# Minibinder mutations against a bacterial DNA-3-methyladenine glycosylase II

The target was bacterial DNA-3-methyladenine glycosylase II.

Target sequence: MSKQQANISLSKIFKNHKSKEAILYLVSKDKDLLNLFIENSDFGEYKREKNFKGLLQLIIEQQLSVASANAIYRKLLKKTLSISPESILNLNHASLKECGLSRQKISYISGLAKNCINKDINFNKINKLSDDDLITEITKIKGIGPWTAQCYMLACLKRGDIWPVADLGLMEAVKRIKKLKKRPTEIEMEKISQKWRPYRSTVANVLWASYD

Starting binder: MDTSGYTPEQILVIERIADALSGQPELRRLFLEEVSSADREAFAAYLDGFIAEDLRRMSPEELERYKRELRER

Predicted structure:
């Protein structure tokens, strides 16, 4: 690392990094995280709205790169003035398909929009639930499994201790930093993460920043 | 390093962090300088937060070991 790069990393770790307290605590609990934080000192947090739009973006991102998902989202914005349940339902299937959405994702986002209009989903209410109750509630929505629910809590709600155990990128990054011979299972991912509590979202964010 | 003015609990945290940084000598040096010359009130508040989080998560066995370690200092 260049001298200028190292100075930036040290400044972010010790002085003014928003996560400074979490980083020092985490490193004190797991020395394998030290070089990860230094090498990715500019890591950020994904930011999404804590509503229909944010959850729609996460559905689009399922099984896609960030770049591919962003391309779809930009095409969707060209078809409508704004992203809302009403605007999505005003688009026909062909228009949504032209954006690059799969048949399954079109079904999921249209169903989500209907649930919002029918008031079957109240984001103001569900956003205040505990982590466990929130996962239970939003996974009732078709197309939203545990991974999407955890990403909603991490990216939209900024919950501090979210660990998406089934995320393949996180599994590969953990394999690398822990020098494992095989990709860890979900059970192993949960066990490895216990000493990172209550800052597992910080670990997820830096691991995602390190993933190529 | 100058730890005068810190509690034994705070000194334990300082030592734990310094040990974790042993593989990065420049970073360890900067940390120890902050211990000696930083705004002590803000840094002490951070150390107290670290202690509080550890205590919240300790088993009864871990708590007794922690208390014993503090008595020996």
């Amino acid at each position: 690392m260049s001298k200028q790069q190292a100075n930036i990393s040290l400044s972010k770790i010790f002085k003014n990094h928003k996560s400074k307290e979490a980083i020092l605590y985490l490193v004190s609990k797991d020395k394998d995280l030290l070089n990860l934080f230094i090498e990715n000192s500019d890591f950020g947090e994904y930011k999404r709205e804590k509503n229909f739009k944010g959850l729609l973006q996460l559905i689009i991102e399922q099984q896609l790169s960030v770049a591919s998902a962003n391309a779809i989202y930009r095409k969707l914005l060209k078809k409508t003035l704004s992203i809302s349940p009403e605007s999505i339902l005003n688009l026909n299937h062909a228009s949504l398909k032209e954006c690059g959405l799969s048949r399954q994702k079109i079904s999921y986002i249209s169903g989500l929009a209907k649930n919002c209009i029918n008031k079957d989903i109240n984001f103001n209410k569900i956003n205040k639930l505990s982590d466990d109750d929130l996962i239970t509630e939003i996974t009732k929505i078709k197309g939203i499994g545990p991974w999407t629910a955890q990403c909603y809590m991490l990216a939209c709600l900024k919950r501090g201790d979210i660990w998406p155990v089934a995320d393949l990128g996180l599994m590969e990054a953990v394999k690398r930093i822990k020098k494992l011979k095989k990709r860890p299972t979900e059970i192993e991912m949960e066990k490895i993460s216990q000493k990172w509590r209550p800052y597992r979202s910080t670990v997820a964010n830096v691991l995602w920043a390190s993933y190529d | 390093m100058d730890t005068s003015g810190y509690t034994p609990e705070q000194i334990l945290v300082i030592e734990r962090i310094a040990d974790a940084l042993s593989g990065q000598p420049e970073l360890r040096r900067l940390f120890l300088e902050e211990v000696s010359s930083a705004d002590r009130e803000a840094f002490a508040a951070y150390l107290d937060g670290f202690i509080a989080e550890d205590l919240r998560r300790m088993s009864p066995e871990e708590l007794e070991r922690y208390k014993r370690e503090l008595r020996e200092r």

All structures and binding effects here were predicted by computer, so none is an experimental finding.

## Helix 3 at the target's Tyr25

The first mutant changed the binder's glutamate 53 to tyrosine and aspartate 54 to leucine. Glu53 had rested against the target's Tyr25 and Pro198, while Asp54 hydrogen-bonded to Tyr25 and formed a salt bridge with Lys29. The pair was predicted to impair binding severely, and no reliable bound arrangement emerged. Leucine cannot make either of the aspartate's polar interactions, and tyrosine may have been too bulky, but their effects could not be separated.

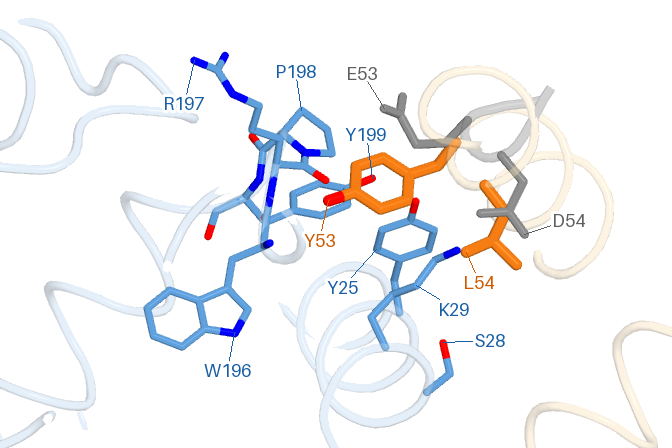
Glutamate 53 to tyrosine and aspartate 54 to leucine, overlaid on the earlier pose near the target's Tyr25, Lys29 and Pro198, with old side chains gray, new ones orange and target residues blue. Each close-up shows one of several predicted models, with close polar atoms joined by dashes; the discussion ignores those that don't recur across predictions.

The starting design was next changed only at binder aspartate 54, to tyrosine, at the same Tyr25 and Lys29 contacts. Predicted affinity decreased sharply, and the binder's placement became uncertain. A short, negatively charged side chain probably mattered here, since it could accept a hydrogen bond and pair with the lysine at once.

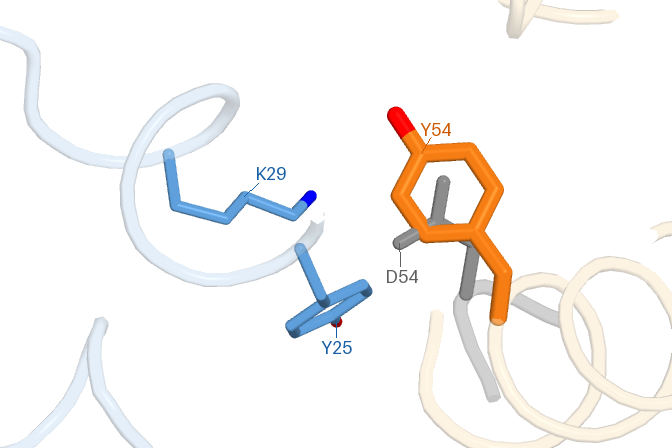
Aspartate 54 to tyrosine, overlaid on the earlier pose beside the target's Tyr25 and Lys29.

## Helices 1 and 2

Another mutant took isoleucine 17 to tyrosine in the binder's helix 1, where the isoleucine had only grazed the target's Leu24 and Ser28. This was predicted to destabilize the complex greatly, leaving no trustworthy pose. Light contact need not mean spare room, and the ring may not have fitted between the two proteins.

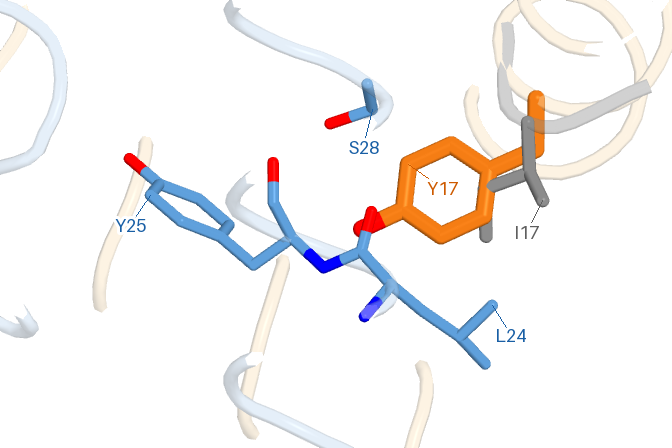
Isoleucine 17 to tyrosine, overlaid on the earlier pose near the target's Leu24, Tyr25 and Ser28.

Binder arginine 16 to glutamine was then combined with aspartate 54 to tyrosine. Arg16 had lain against the target's Ser28, close to the similarly charged Lys29, which was Asp54's salt-bridge partner. Predicted affinity fell far below that of the starting design, with no dependable docking. Any relief of charge repulsion did not rescue Tyr54, and the glutamine's own effect remained unknown.

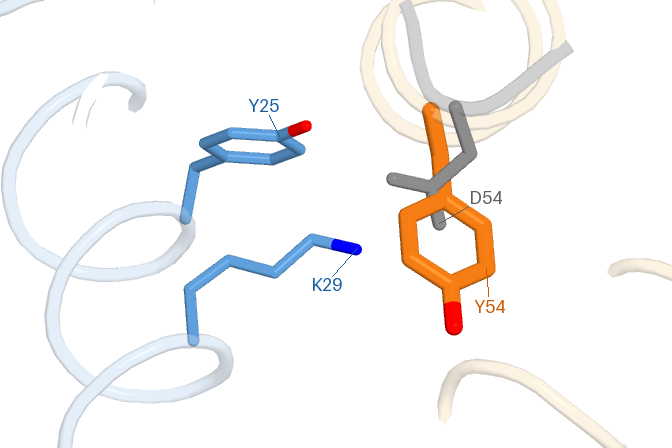
Aspartate 54 to tyrosine in the double mutant, overlaid on the earlier pose by the target's Tyr25 and Lys29.

Leucine 21 to valine altered a helix 1 residue that had packed against the target's Leu34. The mutation was predicted to impair binding, and the modelled pose was doubtful. Valine is shorter and less favorable in helices, so it may have lost reach or unsettled the helix.

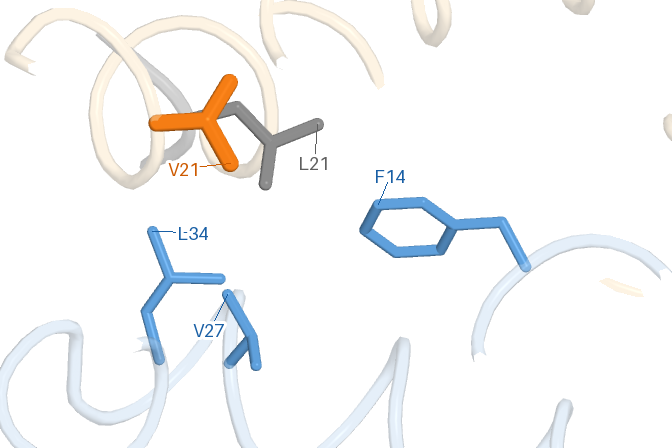
Leucine 21 to valine near the target's Phe14, Val27 and Leu34.

In the binder's helix 2, glutamate 26 to methionine replaced a residue that just brushed the target's Asn7. Predicted affinity decreased, and the complex could not be modelled with confidence. So faint an original contact did not explain the loss.

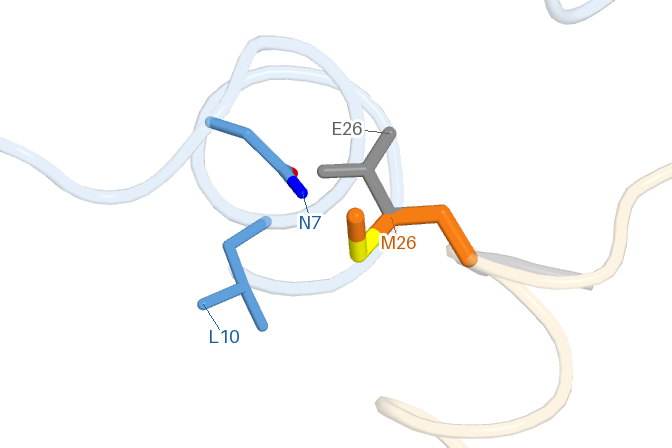
Glutamate 26 to methionine near the target's Asn7 and Leu10.

A double mutant changed binder leucine 21 to alanine and phenylalanine 31 to tryptophan. The original residues had touched the target's Leu34 and Phe14, respectively. Together the mutations were predicted to destabilize the complex badly, and no convincing pose was found. Shrinking one hydrophobic side chain while enlarging another could have spoiled the fit at either site.

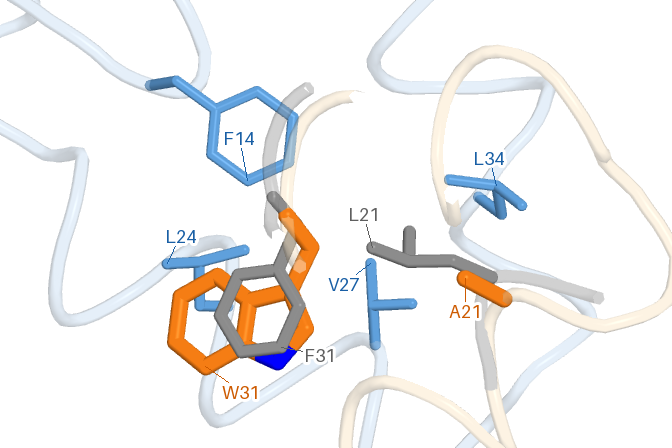
Leucine 21 to alanine and phenylalanine 31 to tryptophan, overlaid on the earlier pose among the target's Phe14, Leu24, Val27 and Leu34.

Leucine 30 to proline changed a helix 2 residue in marginal contact with the target's Leu10. A large decrease in predicted affinity followed, without a settled binding position. Proline lacks the backbone hydrogen that a helix needs, so it probably distorted the segment carrying the binder's Leu27 and Phe31.

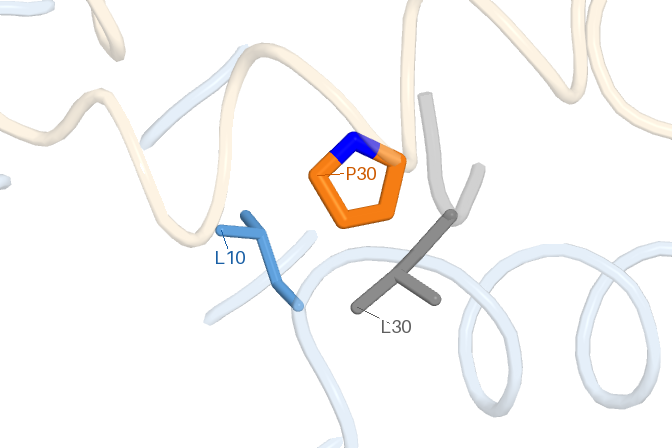
Leucine 30 to proline beside the target's Leu10.

## Helix 3 and the loop after helix 1

Glutamate 53 to alanine, still on the starting design, changed the binder residue lying against the target's Tyr25 and Pro198. It was predicted to improve binding, and this mutant became the best design so far. Alanine kept both contacts. Elsewhere, binder Ile17 settled against target Leu24, binder Phe50 reached target Tyr199, and binder Arg57 hydrogen-bonded to the backbone of target Gln194. The binder's Ala20, Gln24 and Leu27 lost contacts with the target's Val27, Asn35 and Ile38, respectively. A small, uncharged side chain apparently let the binder seat differently against these nonpolar rings.

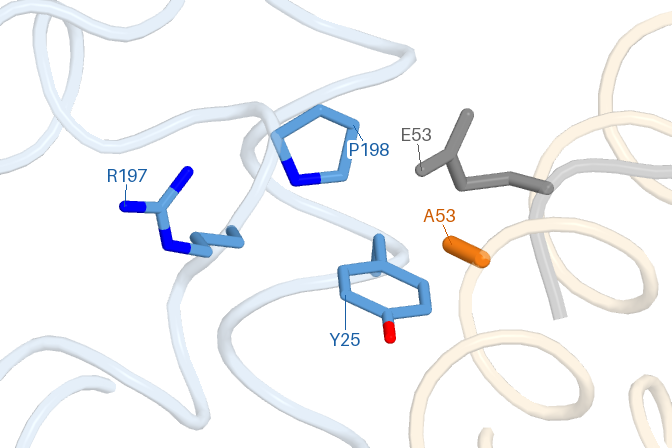
Glutamate 53 to alanine beside the target's Tyr25, Arg197 and Pro198.

With Ala53 retained, glutamine 24 to phenylalanine was tried in the binder's loop, where the glutamine had packed against the target's Leu34 and Ile38. The change was predicted to impair binding heavily, and the pose became unreliable. Although those neighbors were hydrophobic, a rigid ring may have fitted worse than a slender, flexible side chain.

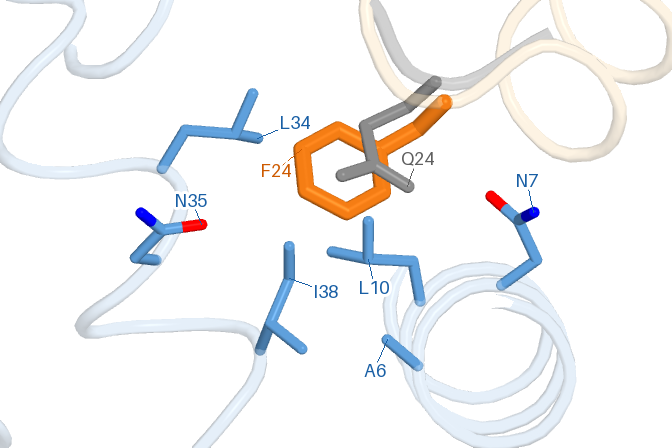
Glutamine 24 to phenylalanine near the target's Leu34, Asn35 and Ile38.

The Ala53 design also received tyrosine 46 to serine, at a helix 3 position touching the target's Glu21. Predicted affinity increased, making this the best design so far. Serine still touched Glu21, and the binder's Arg57 gained a hydrogen bond to the target's Gln194. The ring seemed dispensable, and a small polar group may have suited the charged neighbor better.

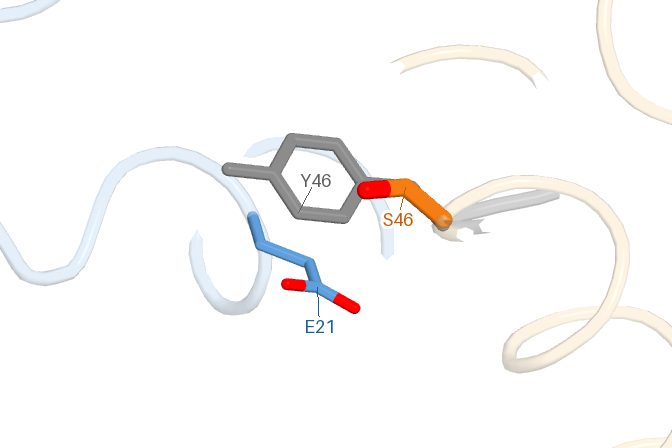
Tyrosine 46 to serine beside the target's Glu21.

On top of Ser46 and Ala53 came glycine 49 to arginine and phenylalanine 50 to tyrosine. The binder's Gly49 had made no lasting contact, whereas Phe50 had packed against the target's Glu21, Tyr25 and Tyr199. The pair was predicted to stabilize the complex, and both were carried forward. Arg49 lay against Glu21 and formed a salt bridge with it. Tyr50 hydrogen-bonded to the Glu21 backbone and kept its packing on Glu21 and Tyr25, though not Tyr199. Binder Ala20 also met target Ser28. Either new polar interaction could have helped, as could replacing a flexible glycine within a helix, so neither mutation earned sole credit.

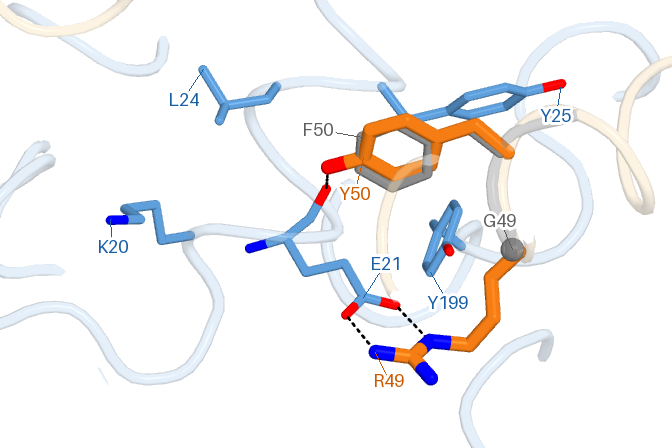
Glycine 49 to arginine and phenylalanine 50 to tyrosine near the target's Glu21, Tyr25 and Tyr199.

## The salt bridges and the Pro198 contact

That design was then given arginine 16 to glutamine and arginine 49 to glutamine. Binder Arg16 had packed against and hydrogen-bonded to the target's Ser28, near Lys29, and Arg49 had paired with the target's Glu21. Predicted affinity decreased steeply, with no credible bound structure. Losing the salt bridge was a plausible cause, but Arg16 may also have been useful despite its positive neighbor.

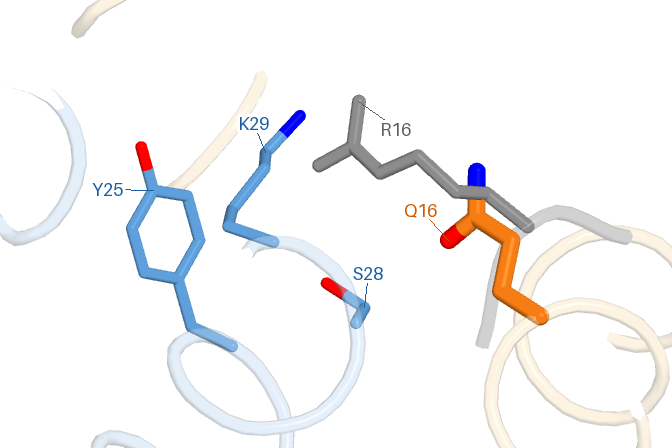
Arginine 16 to glutamine in the double mutant, near the target's Tyr25, Ser28 and Lys29.

Glutamate 34 to aspartate shortened the helix 2 residue that formed a salt bridge with the target's Lys20. Predicted affinity was essentially unchanged, so Glu34 stayed. Aspartate preserved the bridge, probably because the flexible lysine could reach either acid.

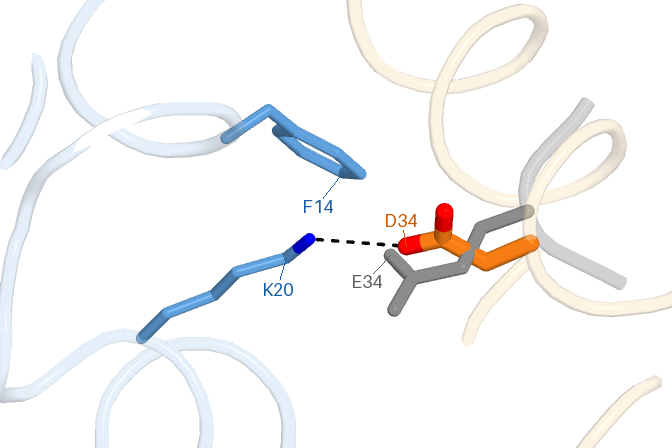
Glutamate 34 to aspartate near the target's Phe14 and Lys20.

Alanine 53 to leucine enlarged the binder side chain facing the target's Tyr25 and Pro198. Compared with the best design so far, it was predicted to destabilize the complex. Leucine kept those contacts and added the target's Tyr199. Binder Gln24 regained its hydrogen bond to target Asn35, while binder Ala20 left target Ser28. The extra bulk probably shifted the binder, so broader contact did not mean a better fit.

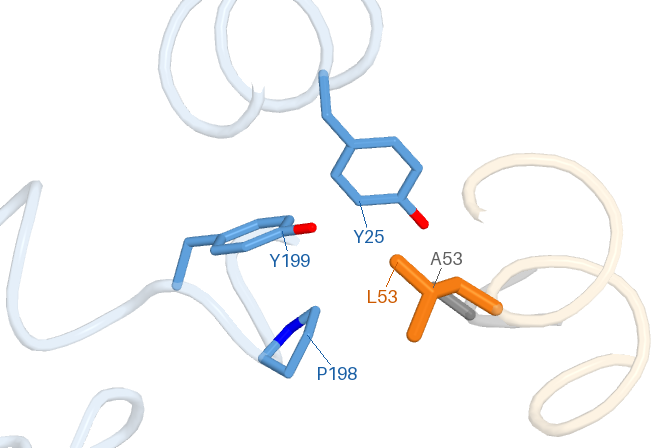
Alanine 53 to leucine against the target's Tyr25, Pro198 and Tyr199.

## The interface as a whole

The best design overall carried tyrosine 46 to serine, glycine 49 to arginine, phenylalanine 50 to tyrosine and glutamate 53 to alanine. Its predicted affinity was far higher than the starting design's, and its interface was modelled with confidence.

Final binder: MDTSGYTPEQILVIERIADALSGQPELRRLFLEEVSSADREAFAASLDRYIAADLRRMSPEELERYKRELRER

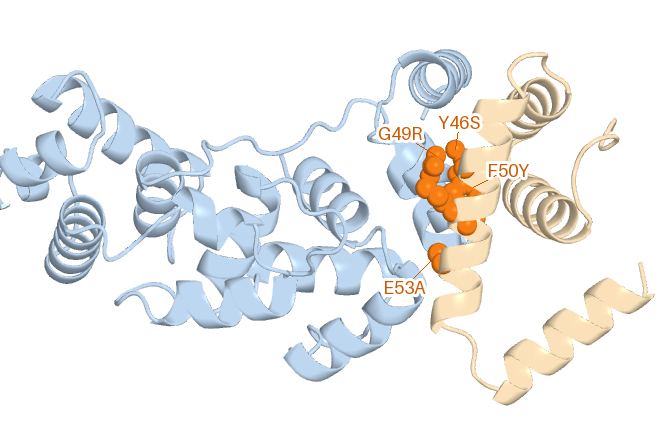
The final complex, with the target pale blue, the binder pale orange and side chains that differ from the start as orange spheres.

On the binder's helix 3, the predictions favored a small residue at 53 against the target's Tyr25 and Pro198, and aspartate at 54 for Tyr25 and Lys29. Around the target's Glu21 they favored a small polar Ser46, which hydrogen-bonded to it in the final model, and the combination of a positive Arg49 with a hydrogen-bonding Tyr50. Binder Arg57 reached the target's Gln194 but was never varied.

On the other helices, the favored design kept hydrophobic Ile17, Leu27, Leu30 and Phe31 against the target's Leu10, Phe14 and Leu24. It also kept Arg16 at the target's Ser28, Leu21 and Glu26 unchanged, and an acid at 34, where either length served the target's Lys20. The predictions argued against aromatic rings at binder positions 17, 24 and 54, added bulk at 53, a shorter side chain at 21, proline within helix 2, and removing Arg16 and Arg49 together.